User: The target is a co-chaperone DjlA N-terminal domain-containing protein from Alphaproteobacteria. How does this 83-residue minibinder sit on it?

Target: MFDRILDLLMPGDAPRAAMEVPVAVAALLVEAARMDDRFDPAERTAIRRLLGQRFDLDAAAIDRLIDAAERAVEGSSALYRFTRVVAERFDPAARISMIEMLWEVAYADGVLDPEEDALIRRIAGLIFVEDHERGAARRRVLARLGQGPGHEPEAGQRPGQGSKRGPWG

Starting design: SRLEEVKRIVQDTSPEELAEYGPELYWLFFIYMRPNGASEKAEVAFDNFYEAVYAGDPELSKKRLLELVDALIEYSEAMAAAQ

A model of the two together, with the target as the first chain:
């Protein structure tokens, strides 16, 4: 039944892949944001920005996608369902970009928890991203956020970091 | 129209089979068929279908999907008449 409806509304295989991808990406980002049993405004803002950069959706559509992703990840098989979409629909470079997005969400509230690192490592394995690729993706994200490799902001030393409470708490 | 064919397919499909694809159906319609807030009736129908799908209620999900398809047919007909 679903394939018949999809073919009527979206001719060809490309529309089918494009329909599955926004849900899978949103669900994986929300899963990373909820590892600490909290989905705070900084993480939601990061996810909204990342989805807006990837998909031609208006702000209301992005917010509904995030809300739907929150509900979708409550299922026990959600991780397998959505990583399969990424593994099947993304080329290798896009899978690495997915890992970069997960790192950006993980750093949105300022501190990487061990559970977030473990989840990103697990997702990387399920979408066939190697350890060195995952590590390189993390370093690229930190460099964009001003936390390049081998540099750690001194506690309380940076003007402006005390503005709080964006991702750097 | 293609939406009228979709309606017939949904009418002829069991609630249980529709519910197996509930999230996929919701996101197909929401991403590609939503009139960008131009129809209040469609917006309400999208909300109602979302809630039925994620509540895991197959009978309600089918009812809400038919209401959504009807709202989209009505909008599509209104836009065609304005040409």
């Amino acid at each position: 039944m679903f394939d018949r409806i999809l073919d009527l509304l979206m001719p060809g295989d490309a529309p089918r892949a494009a329909m599955e991808v926004p849900v899978a990406v949103a669900a994986l980002l929300v899963e990373a944001a909820r590892m600490d049993d909290r989905f705070d405004p900084a993480e939601r803002t990061a996810i909204r920005r990342l989805l807006g950069q990837r998909f031609d959706l208006d702000a209301a559509a992005i917010d509904r996608l995030i809300d739907a992703a929150e509900r979708a990840v409550e299922g026990s098989s959600a991780l397998y369902r959505f990583t399969r979409v990424v593994a099947e629909r993304f080329d290798p470079a896009a899978r690495i970009s997915m890992i970069e997005m997960l790192w950006e969400v993980a750093y949105a509230d300022g501190v990487l928890d061990p559970e977030e690192d473990a989840l990103i490592r697990r997702i990387a394995g399920l979408i066939f991203v190697e350890d060195h690729e995952r590590g390189a993706a993390r370093r690229r994200v930190l460099a964009r956020l001003g936390q390049g490799p081998g540099h750690e902001p001194e506690a309380g030393q940076r003007p402006g970091q005390g503005s709080k409470r964006g991702p750097w708490g | 129209s293609r939406l009228e064919e979709v309606k017939r397919i949904v009418q002829d499909t069991s609630p249980e089979e529709l519910a197996e694809y509930g999230p996929e159906l919701y996101w197909l319609f929401f991403i590609y068929m939503r009139p960008n807030g131009a129809s209040e009736k469609a917006e309400v129908a999208f909300d109602n279908f979302y809630e039925a799908v994620y509540a895991g209620d197959p009978e309600l999900s089918k009812k809400r999907l038919l209401e959504l398809v009807d709202a989209l047919i009505e909008y599509s007909e209104a836009m065609a008449a304005a040409q």

Reply: Every structure and binding verdict here is computed, not measured. The binder's V6, I9, L18, Y21, L25, L28 and F29 cradle the target's hydrophobic N-terminal stretch, M1 to L9. Binder W27 lies against target V23, R64, L65 and A68, while binder R34 and D47 form salt bridges with target D58 and R64, respectively. Each trial mutates the best design so far, called the template.

User: Trial 1 makes E24Q and W27F. Is it true that variant and template bind about equally?

Reply: True, they are predicted to be about equal, so the template stays. Q24 keeps the contact with target F2 without a charge. The smaller ring of F27 retains target V23 but gives up R64, L65 and A68, at no apparent net cost.

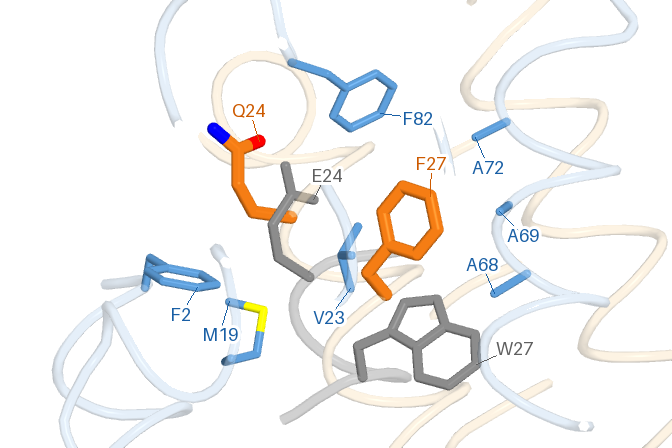
W27F and E24Q near target F2, V23 and A68, with old side chains gray, new ones orange and target residues blue. In every panel, a dashed line is a polar contact in that particular model; only those that persist from model to model count as bonds in the text.

User: True or false: V6W with Y32K makes a weaker binder.

Reply: True, predicted binding weakens. In the template, V6 nestles against target I5, L8 and L9, and Y32 meets target M10, A18 and M19, hydrogen-bonding to the A18 backbone. The variant cannot be placed reliably, so crowding by tryptophan and loss of the tyrosine ring are only possible causes.

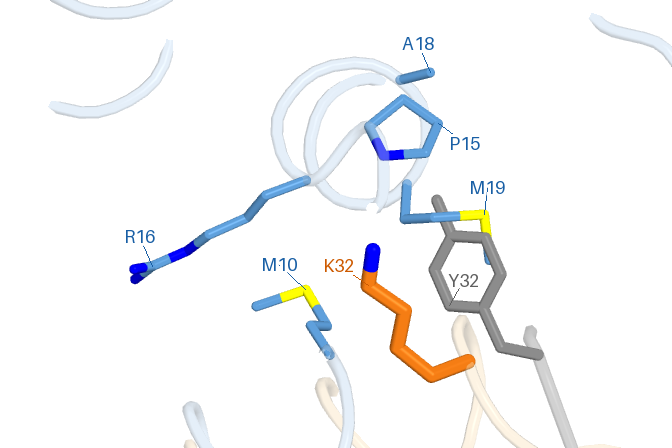
Y32K near target M10, A18 and M19.

User: Would W27F alone outperform the template?

Reply: No, they are predicted to tie. F27 keeps target V23 and A68 but loses R64 and L65. The binder shifts and its L28 reaches target M10, which may compensate.

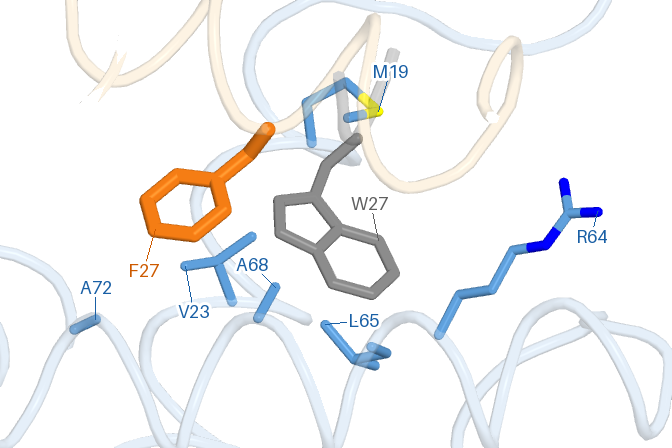
W27F near target V23, R64, L65 and A68.

User: Assess whether F30D with M33T damages binding.

Reply: It doesn't; modelled binding is stable. Position 30 trades contact with target A61 for a salt bridge to R64, and T33 touches target L9 as methionine did. Binder E24 also gains a bridge to target R81, yet there is no net benefit, and the template stays.

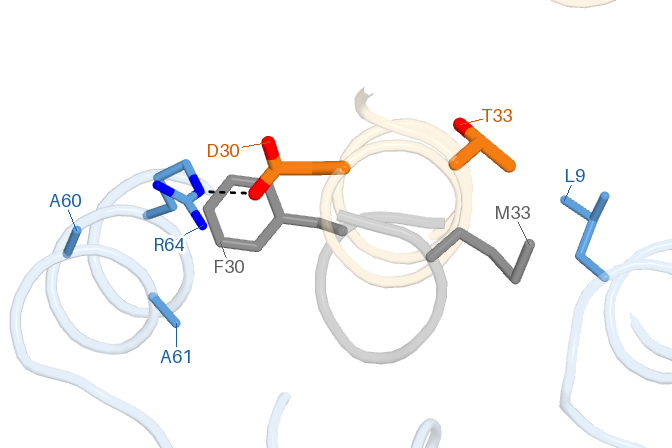
F30D and M33T near target L9, A61 and R64.

User: I'm deciding whether to order the variant with V6E and I9Y. Does it bind better or worse?

Reply: Worse; expected binding drops, and no dependable pose emerges. V6 and I9 normally flank target I5. A charge and a bulky ring probably suit that hydrophobic patch poorly, though their effects can't be separated.

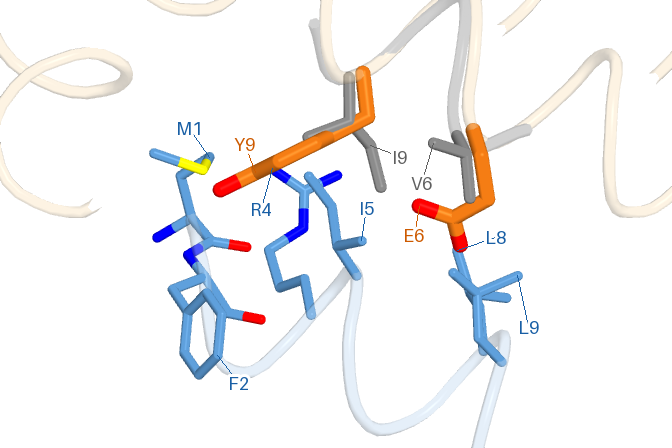
I9Y and V6E, laid onto the template's pose, near target R4, I5, L8 and L9.

User: My claim for trial 6 is that F30N and the template bind about equally. True or false?

Reply: True, the prediction is about level. N30 rests against target R64 instead of A61, suggesting that this template doesn't need a ring there.

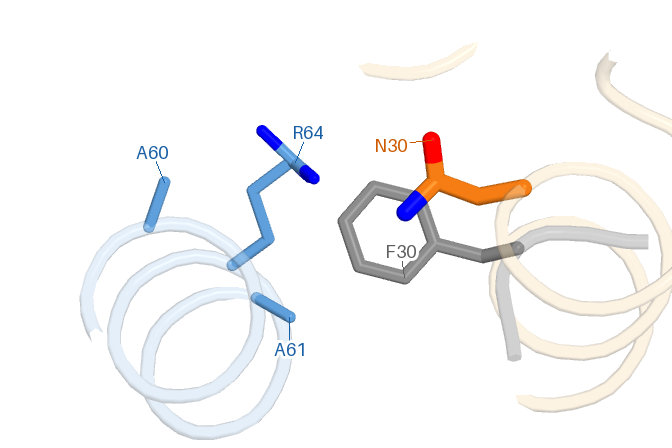
F30N near target A60, A61 and R64.

User: Do I9D, L18Y, W27K and Y32F together make a weaker binder?

Reply: Yes, it is predicted to be weaker, and its placement is uncertain. In the template, I9 touches target R4 and I5, L18 covers target M1, and W27 and Y32 supply aromatic packing. Two charges enter largely nonpolar sites and the tyrosine hydroxyl disappears, so several causes are plausible.

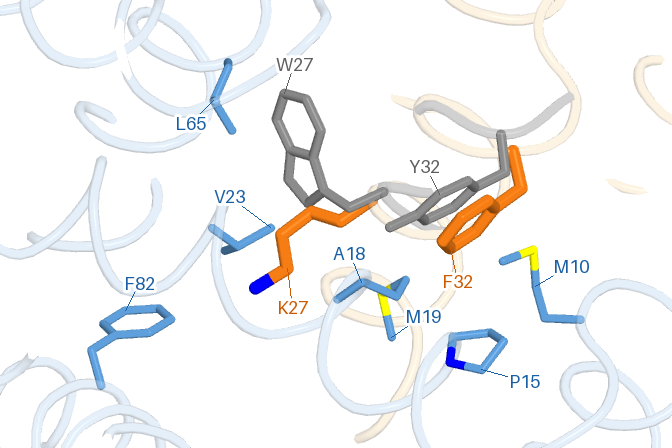
Y32F and W27K, laid onto the template's pose, near target A18, M19, V23 and L65.

User: True or false: F46L would outperform the template.

Reply: True, by a large predicted margin, and it becomes the template. Neither side chain at 46 makes steady contact with the target. Elsewhere, binder P23, E24 and Y26 gain target R71, R81 and R64, respectively, while some packing on target M1, L9 and M10 is lost. Leucine may change how the binder's helices settle, but the contacts don't establish why it helps.

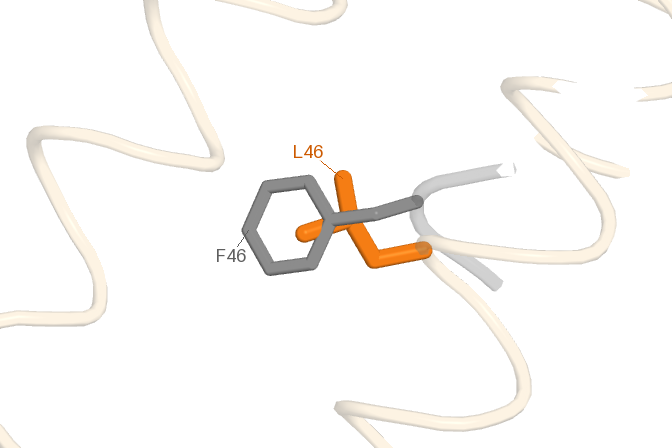
F46L, with no target residue close enough to draw.

User: Assess whether V10N, L28I, F30I and D47E together damage binding.

Reply: They do; computed binding suffers badly, with no trustworthy pose. The template's L28 sits among target F2, I5, L6, L9, M10 and M19, where isoleucine's different branching might fit poorly. But V10 grazes target I5, F30 meets target A61 and R64, and D47 pairs with that arginine, so no single mutation can be blamed.

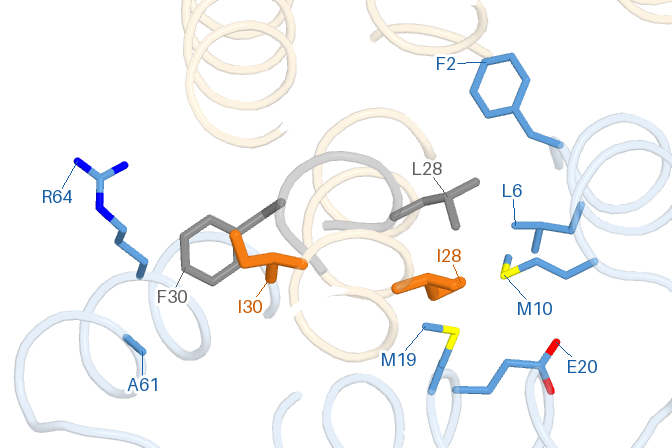
L28I and F30I near target L6, M10, M19, A61 and R64.

User: If I order F30M, should I expect better or worse binding?

Reply: Worse; predicted binding drops. Methionine touches target A61 and R64 just as phenylalanine does, so the contacts leave this loss unexplained.

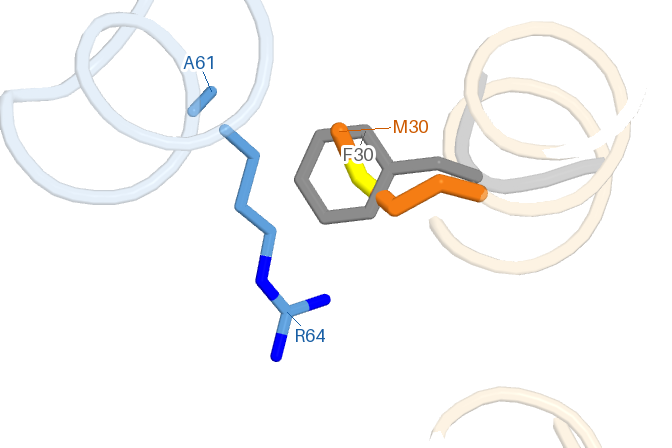
F30M near target A61 and R64.

User: Trial 11 combines L18R and R34N. True or false: it binds about as well as the template.

Reply: False; it is predicted to bind worse. R18 only brushes target M1, which leucine packed against, and N34 loses the salt bridge to target D58. Binder Y50 also loses a hydrogen bond to target D67. Gains elsewhere, including a bridge from binder E20 to target R81, apparently fall short.

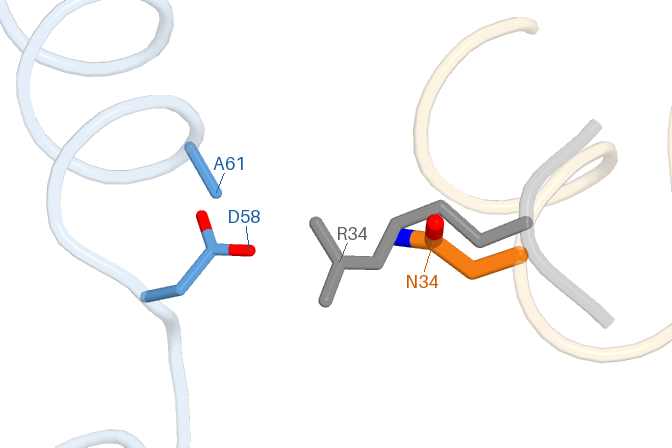
R34N near target D58 and A61.

User: Does R34V alone make the binder weaker?

Reply: Yes, modelled binding weakens. Valine cannot pair with target D58 and merely skims V23, R64 and L65. Binder P23 and E24 also lose target R71 and R81. Both replacements at 34 are consistent with a preference for a long, positive side chain.

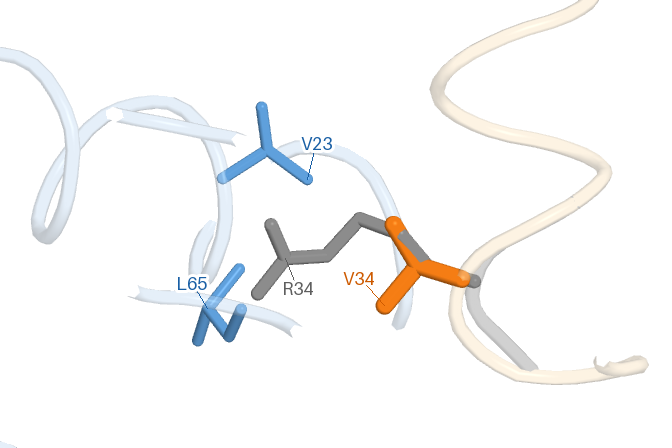
R34V near target V23 and L65, with the old binder laid onto the new pose.

User: Would P23F with Y26D outperform the template?

Reply: Yes, predicted binding is far better, and both mutations join the template. F23 lies on target D67 and A68, where proline met R71 and A72. D26 replaces tyrosine's hydrogen bond and packing on target R64 with a salt bridge, and binder Y50 now leans on that arginine too. The broad ring, the charge pairing or both could be responsible.

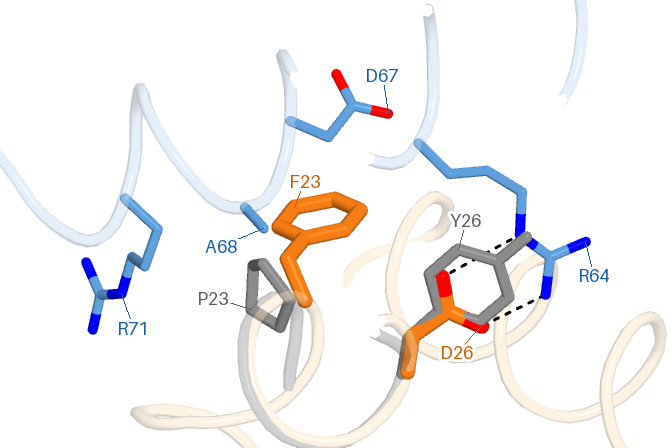
P23F and Y26D near target R64, D67, A68 and R71, with the old binder laid onto the new pose.

User: Assess whether E17G, F23N, W27L and I31Y together damage binding.

Reply: They do; expected binding falls sharply. In this template W27 hydrogen-bonds to the target's M19 backbone and touches its M19, P22, V23, L57, L65 and A68, whereas L27 keeps only V23 and A68. N23 moves from target D67 and A68 to R71, G17 scarcely reaches target M1, and Y31 swaps target M10 and A18 for P22 and V23. Lost aromatic packing is a plausible cause, though it isn't isolated.

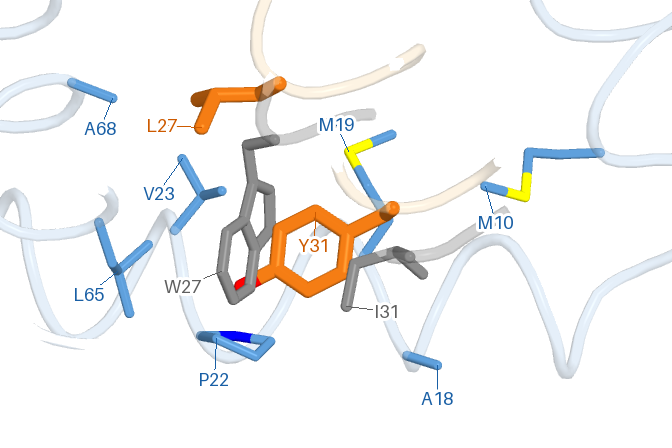
W27L and I31Y near target M19, P22, V23, L65 and A68.

User: I'm considering a variant with D12E, Y21F, E24Q and F30L. Does it bind better or worse?

Reply: Better; predicted binding improves, and all four carry forward. E12 just reaches target R4, where aspartate had no steady contact. F21 keeps target M1 and F2, Q24 keeps target F2 but loses A72, and L30 moves from target L57 and A61 to R64. Shedding a hydroxyl and a charge may suit the hydrophobic surface at target F2, but the credit belongs to the group.

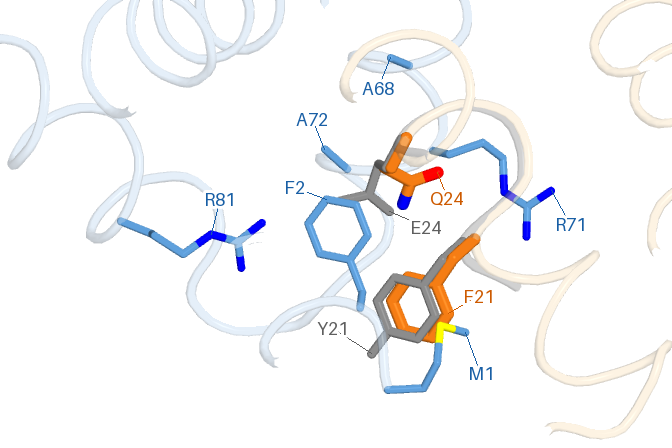
E24Q and Y21F near target M1, F2 and A72.

User: Which design is best overall?

Reply: The one carrying D12E, Y21F, P23F, E24Q, Y26D, F30L and F46L. Its interface is confidently modelled, and it is predicted to bind far better than the start.

Final design: SRLEEVKRIVQETSPEELAEFGFQLDWLFLIYMRPNGASEKAEVALDNFYEAVYAGDPELSKKRLLELVDALIEYSEAMAAAQ

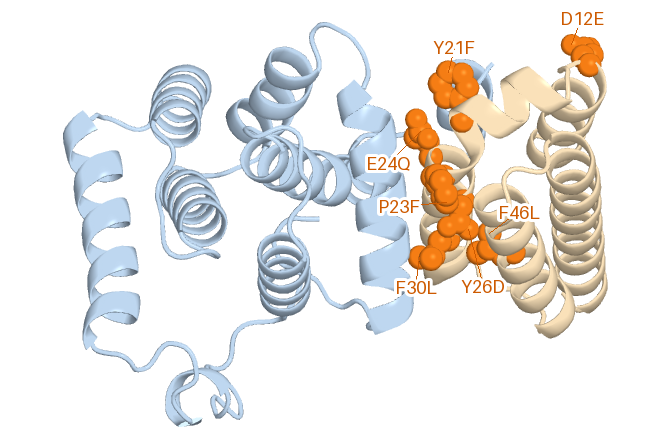
The final complex, with the target pale blue, the binder pale orange and side chains that differ from the start as orange spheres.

User: What does this target want from a binder?

Reply: The predictions favor nonpolar side chains at binder positions 6, 9, 18, 21, 25 and 28 around the target's N-terminal stretch, although none is tested alone. They also favor rings at 23, against target D67 and A68, and at 27, beside target V23. Phenylalanine matches tryptophan at 27 in the starting design, but cannot make the later hydrogen bond to the target's M19 backbone.

Around that packing, they favor complementary charges: binder D26 and D47 on target R64, and binder R34 on an acidic target residue, D58 earlier and D56 in the final pose. Leucine is preferred to phenylalanine at 46 despite lacking steady target contact. Position 30 seems to depend on context, tolerating polar residues early, faring worse with methionine later and ending as leucine.

The predictions argue against removing R34. More tentatively, since the evidence comes from combined mutations, they disfavor charges or bulky rings at 6, 9 and 18, and giving up the rings at 23 and 27.